Design review of an antibody Fv against a mycobacterial pyridoxamine 5'-phosphate oxidase domain protein

The target is a pyridoxamine 5'-phosphate oxidase N-terminal domain-containing protein from Mycobacterium.

Target sequence: MGEFDPKLRFAQSPVARLATSTPDGTPHLVPVVFALGARRPAEATGADVIYTAVDAKRKTTQRLRRLANLEHNPRASVLVDSYADDWTQLWWVRADGVAAIHRDGEVMRAAYRLLRAKYTQYQSVPLNGPVIAIAVQRWASRHA

Starting Fv, numbered sequentially along each chain: VH: QVQLQESGPGLVKPSETLSLTCTVSGFSIRYYEWHWVRQAPGKGLEWLGVILHNGGALYNTPFTSRLTISVDTSKNQFSLKLSSVTAADTAVYYCARLQFEDGDHWGQGTLVTVSS VL: EIVLTQSPDFQSVTPKEKVTITCRASQSVSNDLHWYQQKPDQSPKLLIKHASKLDSGIPSRFSGSGSGTDFTLTINSLEAEDAATYYCQQSDGAVDTFGQGTKLEIK

Computed backbone of the complex, before any changes:
Amino acid sequence: MGEFDPKLRFAQSPVARLATSTPDGTPHLVPVVFALGARRPAEATGADVIYTAVDAKRKTTQRLRRLANLEHNPRASVLVDSYADDWTQLWWVRADGVAAIHRDGEVMRAAYRLLRAKYTQYQSVPLNGPVIAIAVQRWASRHA
Amino acid sequence: QVQLQESGPGLVKPSETLSLTCTVSGFSIRYYEWHWVRQAPGKGLEWLGVILHNGGALYNTPFTSRLTISVDTSKNQFSLKLSSVTAADTAVYYCARLQFEDGDHWGQGTLVTVSS
Amino acid sequence: EIVLTQSPDFQSVTPKEKVTITCRASQSVSNDLHWYQQKPDQSPKLLIKHASKLDSGIPSRFSGSGSGTDFTLTINSLEAEDAATYYCQQSDGAVDTFGQGTKLEIK
């Protein structure tokens, strides 16, 4: 009997908050669209991967900052949550992990497919930026 | 060794639903991407769509209203349903894993004829 | 939709010749262009991936080149077993597409 399934709630959420750090340790937090995938057999066992594309459209400075942060410190956290006025229905799920940036290759192409399948807008809006792949090391959640 | 095998009826009546299943052995379908491709007699290859390991799917534009691809992880299978078929849907249907870092794997193909 | 146009549609060739098949994309597909061989009554078989990378087990007489919109498959010193239909395929967009095919026959 599955009552609360944190990974399913995370995967179905349309928007997450991505936390990164600047080189001097300043927190940086932005909304992202994302897709949750399974780890490929040759890469590792048992780990989930969160994919998000860096949308270069309209925000070049923000794109560079996000990537620079992760190139300096690859540790990242991704949070989804749900608010309702009935506070017994509140929940959140956070993934903590290590990011890798893909500018070409099969990981990037697979991430694009996952994103296009989750967000129909990506079937018409170009995906042409780097992909951040976050290998999840820890899941944390809370619900009432 | 990874093997893919298509199965399903070889004859479908016009306006009905074409339904095929691809059984995968030697590899878990919970990974990678799983494609359907067809080839009308004497014609070229036509990509139909792909189902991803998380259950998301992408479809070729002409088929978005008629085509459903699904996965059954417990049976290690993925399936195709194409509704409202006509004679133009007569083709050999292939299932495939096209994960280029590990090469390609295709089923043998199955002919489906749409006829009264 | 990205349209792939192959040339030629058909070519009759002599063994030992160098054969060149082209594929032109209607818009850039970067290097997301792949080549397949299909013999009669058989499933397709991948030859070249990502424009120029030879798939495992494929003879070195096959090679691929190009990027963006113009791509070439080359068979150096054609062998009789290379009689087949060749397809290019792009995987750059939301929708994959195949070229119309190029049939090679041995003369």

Every structure and outcome here comes from computation, and none from measurement.

The VH L52E design is set against the starting Fv, and its predicted binding is far weaker. Leu52, in CDR-H2, rests against Arg113 and Leu114 on a target helix. With glutamate there, the antibody cannot be placed reliably, so there are no new contacts to read. Although an arginine is nearby, the position probably needs a nonpolar side chain to cover the leucine and the arginine's hydrocarbon stem.

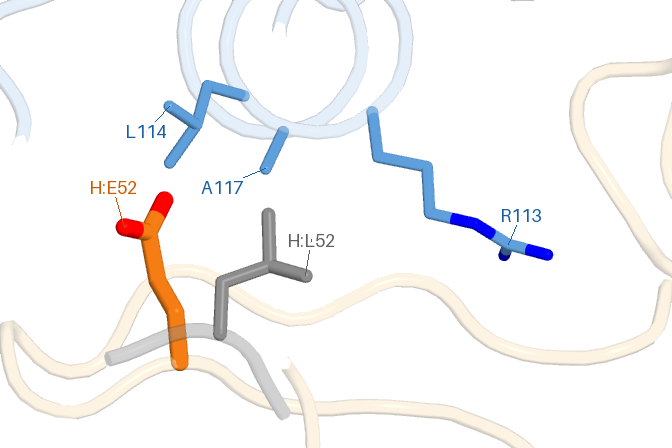
VH L52E laid onto the earlier pose, with the old side chain gray, the new one orange and target Arg113, Leu114 and Ala117 blue. Only one of the repeated predictions is pictured each time, with dashes for its possible hydrogen bonds; the text counts only contacts that most of the models share.

VH H53N is flagged as probably tighter than the starting Fv in the prediction. In CDR-H2, His53 lies against target Gly37, Ala38 and Leu114 and hydrogen-bonds to the Ala38 backbone. Asparagine keeps the bond and gives up the packing, which suggests that a compact amide does the essential job with less bulk. In CDR-H1, VH Tyr31 gains contact with target Arg40, while VH Phe27 leaves target Pro41. The edit is carried forward.

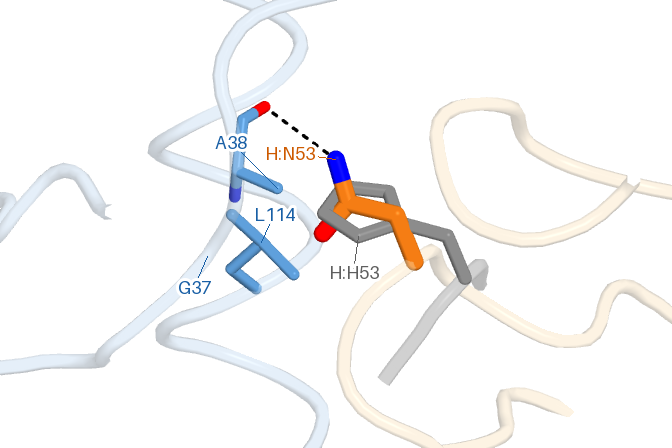
VH H53N beside target Gly37, Ala38 and Leu114.

Introducing VH N54I/G56V/E101N is predicted to lower binding sharply. In the best design so far, VH Asn54 hydrogen-bonds to the backbone of target Leu36 and touches Leu114, VH Gly56 has no stable partner, and VH Glu101 in CDR-H3 sits against target Glu106. The new design has no dependable pose. Isoleucine cannot make the side-chain bond, and valine may strain CDR-H2 where glycine was, but the effects cannot be separated.

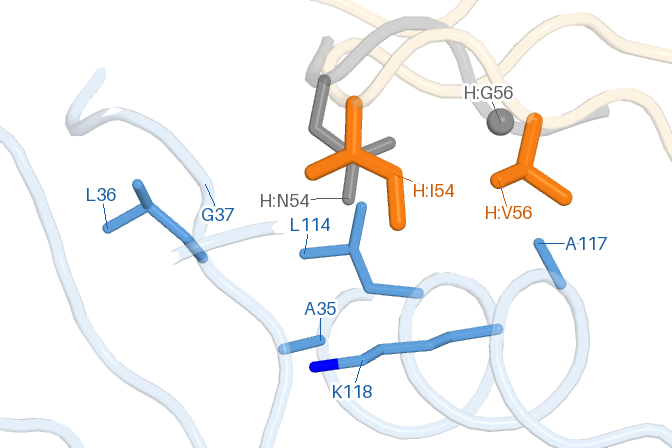
VH N54I/G56V laid onto the earlier pose, near target Leu36, Gly37, Leu114 and Ala117.

The VH N53F design is compared with the best design so far, and its computed binding is much poorer. Phenylalanine has no polar group to maintain the bond to the target Ala38 backbone, and no convincing complex emerges. A large ring probably fits badly against this stretch of main chain.

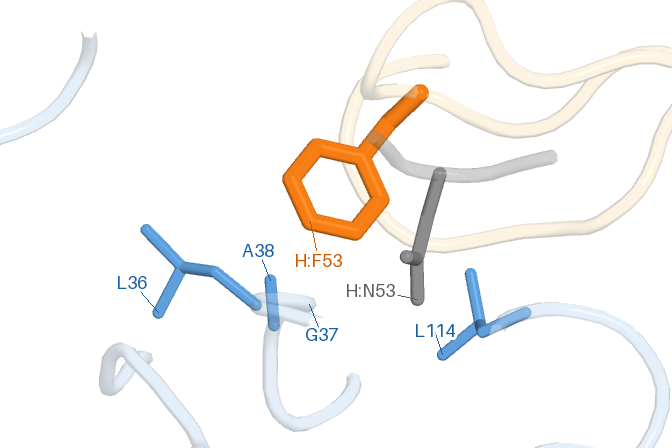
VH N53F laid onto the earlier pose, with target Leu36, Gly37, Ala38 and Leu114.

The prediction flags VH L52A as probably far looser than the best design so far. The packing of Leu52 on target Arg113 and Leu114 gives way to an uncertain binding arrangement. Alanine adds no charge, so the likely lesson is that being nonpolar is not enough, and the side chain must also reach the helix.

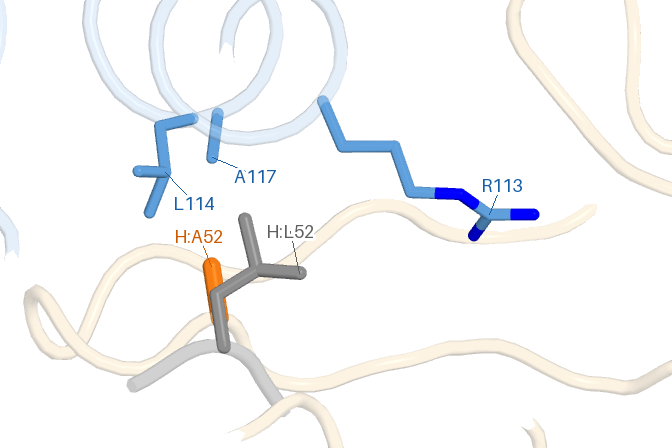
VH L52A with target Arg113, Leu114 and Ala117.

Introducing VH N53D is expected to reduce binding greatly. Aspartate still touches target Ala38 but loses the backbone hydrogen bond, and VH Tyr31 loses contact with target Ala38 and Arg40. Aspartate and asparagine are nearly the same shape, so this points to chemistry: the site seems to prefer a neutral hydrogen-bond donor to a charged acceptor.

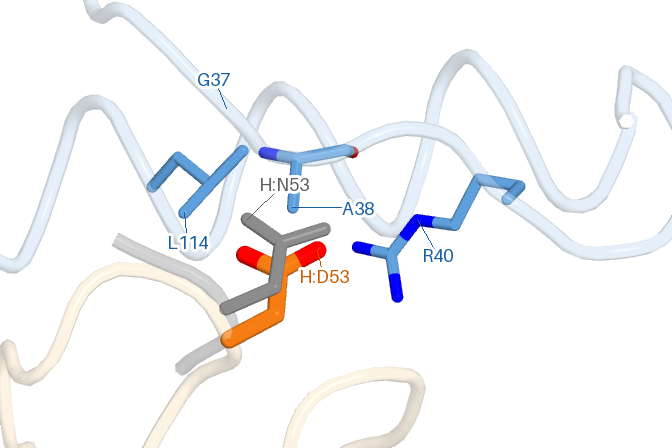
VH N53D with target Gly37, Ala38, Arg40 and Leu114.

The VH N53D/Q99K/E101D design is set against the best design so far, and its predicted binding is inferior. VH Asp53 again lacks the bond to target Ala38, and VH Tyr31 leaves target Arg40. In CDR-H3, Gln99 only grazes that arginine, whereas Lys99 brings a positive charge near target Arg113. VH Asp101 forms a salt bridge with target Arg40 but lies against the similarly charged Glu106. The setback is milder than with N53D alone, so the CDR-H3 pair may compensate in part.

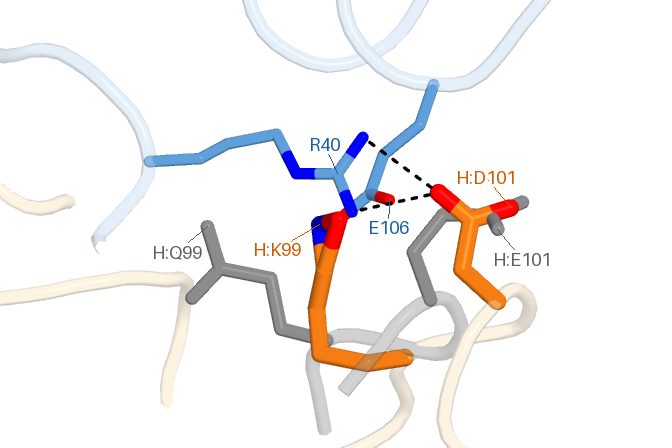
VH Q99K/E101D with target Arg40 and Glu106.

VH F100S is flagged in the prediction as probably far tighter than the best design so far. Phe100, in CDR-H3, merely brushes target Glu106, while serine hydrogen-bonds to it. VH Glu101 also gains a backbone hydrogen bond to that glutamate, although VL His50 loses its own bond there. A small hydroxyl suits a carboxylate better than an aromatic ring does, and it may let the loop's main chain come closer. The edit is carried forward.

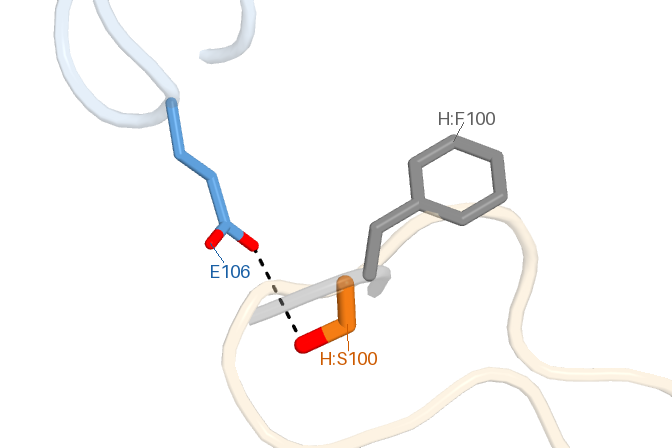
VH F100S beside target Glu106.

Introducing VH E101D with VL S30K/D96Q is predicted to raise binding. VH Asp101 keeps the contacts that glutamate makes with target Glu106. In CDR-L1, Ser30 has no lasting contact, but the longer Lys30 hydrogen-bonds to target Asn128 and the backbone of Leu127. In CDR-L3, Gln96 gives up the salt bridge from Asp96 to target Arg113 and only skims that residue. The lysine's new reach is a plausible source of the gain, though no design tests it alone. All three edits are carried forward.

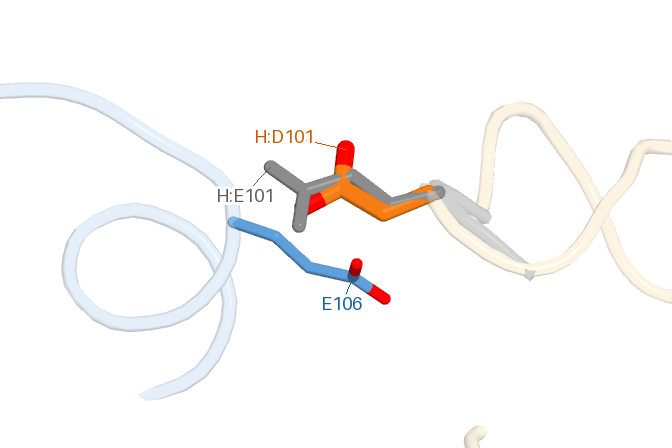
VH E101D beside target Glu106.

The design with VH N53L/N54Y and VL D92T is weighed against the best design so far, and its modelled binding is far weaker. The CDR-H2 hydrogen bonds to the backbone of target Ala38 and Leu36 disappear. VH Leu53 hardly reaches Ala38, and VH Tyr54 lies against target Lys7, Leu8, Ala11 and Leu36. VH Tyr31 and Leu52 lose some packing, although VH Asp101 gains a salt bridge to target Arg40. VL Thr92, in CDR-L3, retains the backbone bond to target Arg116, so suspicion falls mainly on the VH pair.

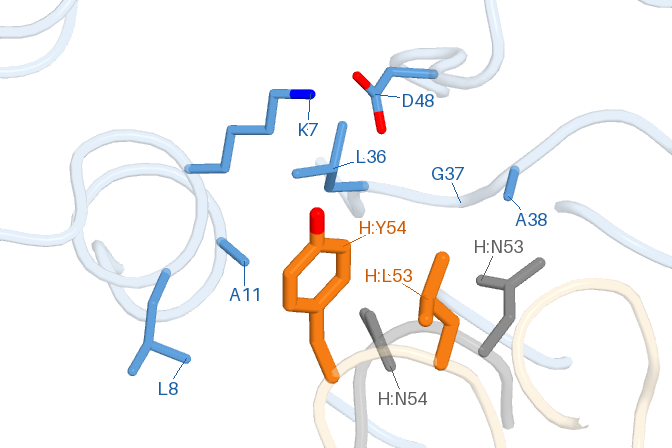
VH N53L/N54Y with the old binder laid onto the new pose, near target Lys7, Leu8, Ala11, Leu36 and Ala38.

The prediction flags VH Q99N with VL D92N/Q96D as probably looser than the best design so far. VH position 99 goes from no regular contact to a glancing one with target Glu106, and VL Asn92 keeps the backbone bond to target Arg116. Restoring VL Asp96 does not restore its salt bridge to target Arg113. VL Gly93 gains a backbone bond to target Arg116, but VL Lys30 loses its bonds to target Leu127 and Asn128. That loss may explain the result, though it cannot be traced to one edit.

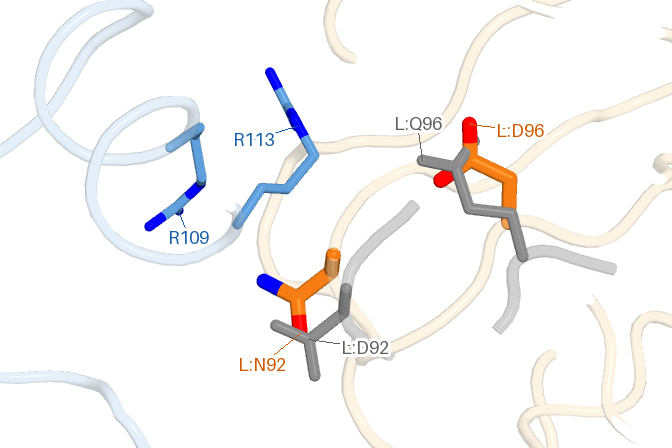
VL D92N/Q96D with target Arg109 and Arg113.

Introducing VL D32T is expected to lower binding. Asp32, in CDR-L1, lies against target Arg109 and forms a salt bridge with it, while neutral threonine scarcely makes contact. VL His50 picks up a hydrogen bond to that arginine, but VH Ser100 and Asp101 lose theirs to target Glu106, which now sits near the like charge of VH Glu33. The salt bridge appears to help hold the neighbouring contacts in place.

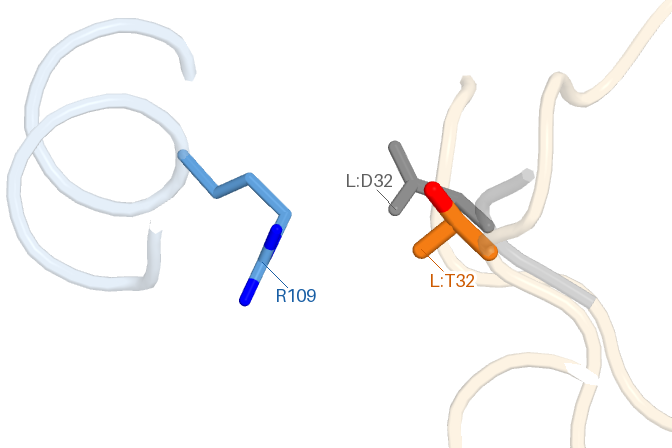
VL D32T beside target Arg109.

The VH G103E design is set against the best design so far, and its computed binding is weaker. Neither residue at this CDR-H3 position contacts the target consistently, so direct contacts offer no explanation. VH Ser100 and Asp101 do lose their bonds to target Glu106, and VH Tyr31 leaves target Ala47. Glycine may permit a loop shape that glutamate disturbs.

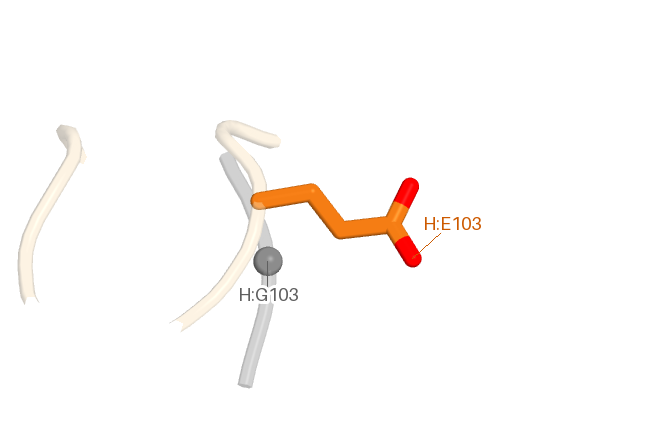
VH G103E, with no target residue near enough to draw.

VH L52V is flagged in the prediction as probably much looser than the best design so far. Valine still touches target Arg113 and Leu114, so the local contacts do not explain so large a drop. Elsewhere, VH Tyr31 loses target Arg39, Arg40 and Ala47, while VH Tyr32 and Leu58 gain target Arg40 and Gln123, respectively. The shorter, beta-branched side chain may change how VH sits on the target.

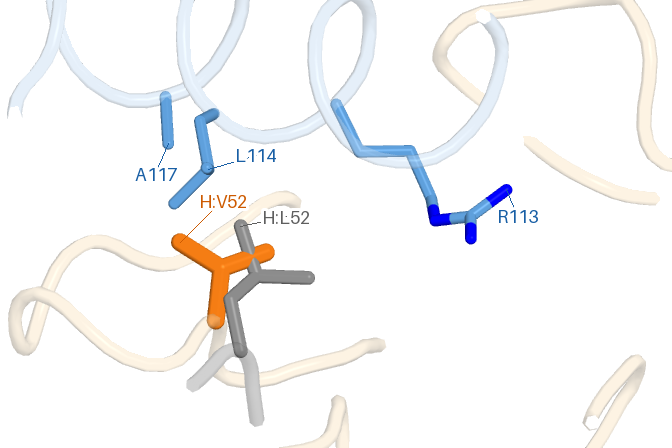
VH L52V with target Arg113, Leu114 and Ala117.

Introducing VH N53L is predicted to weaken binding. Leucine exchanges the hydrogen bond to target Ala38 for packing against Arg40, Ala110 and Leu114. Its neighbour VH Asn54 also loses the bond to the target Leu36 backbone, and VH Tyr31 and Leu58 shed some contact. Extra nonpolar contact apparently does not repay the loss of these backbone bonds.

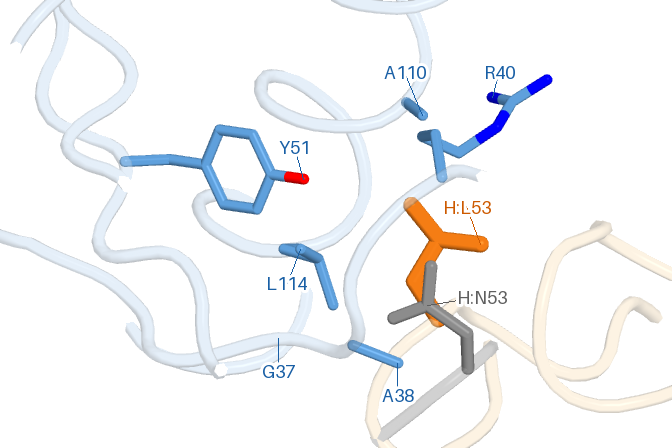
VH N53L with target Gly37, Ala38, Arg40, Ala110 and Leu114.

The VH D101R design is compared with the best design so far, and its predicted binding is poorer. Asp101 sits near the like charge of target Glu106, so a reversal might seem helpful. Yet arginine does not pair with Glu106 and only grazes target Glu43. The backbone bond from position 101 to Glu106 goes, as does the bond from VH Ser100. The loop's placement seems to matter more than relieving this repulsion.

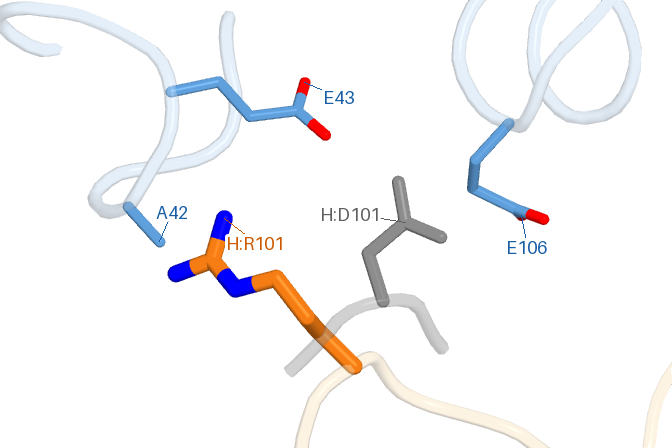
VH D101R with target Ala42, Glu43 and Glu106.

The best design overall carries VH H53N/F100S/E101D and VL S30K/D96Q. It is predicted to bind far better than the starting Fv, and its interface is modelled with confidence.

Final sequence: VH: QVQLQESGPGLVKPSETLSLTCTVSGFSIRYYEWHWVRQAPGKGLEWLGVILNNGGALYNTPFTSRLTISVDTSKNQFSLKLSSVTAADTAVYYCARLQSDDGDHWGQGTLVTVSS VL: EIVLTQSPDFQSVTPKEKVTITCRASQSVKNDLHWYQQKPDQSPKLLIKHASKLDSGIPSRFSGSGSGTDFTLTINSLEAEDAATYYCQQSDGAVQTFGQGTKLEIK

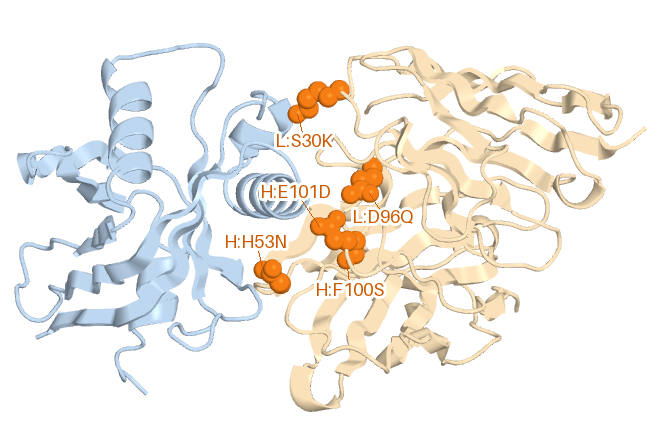
The whole final complex, with the target pale blue, the binder pale orange and side chains that differ from the start shown as orange spheres.

The predictions favor a closely fitted CDR-H2. VH position 52 wants leucine against target Arg113 and Leu114, with glutamate, alanine and valine all far worse. VH position 53 wants a compact, neutral hydrogen-bond donor for the target Ala38 backbone, where asparagine outperforms histidine, aspartate, leucine and phenylalanine. VH Asn54 makes a similar bond to target Leu36, though it is never edited alone. VH Tyr31 on the target loop around Arg40, VH Leu58 on the helix and the salt bridge from VH Glu33 to target Arg113 complete this side, all untested by edits.

Toward target Glu106, the predictions favor a small hydroxyl at VH position 100, supported by an acidic residue at 101 and glycine at 103. In VL, they favor aspartate at 32 for target Arg109 and, less certainly, lysine at 30 for target Leu127 and Asn128. VL position 92 holds target Arg116 through its backbone with every side chain tried. The changes to avoid are shortening or charging VH Leu52, trading the CDR-H2 amides for hydrophobic bulk, removing the charge of VL Asp32, and placing arginine at VH 101 or glutamate at VH 103.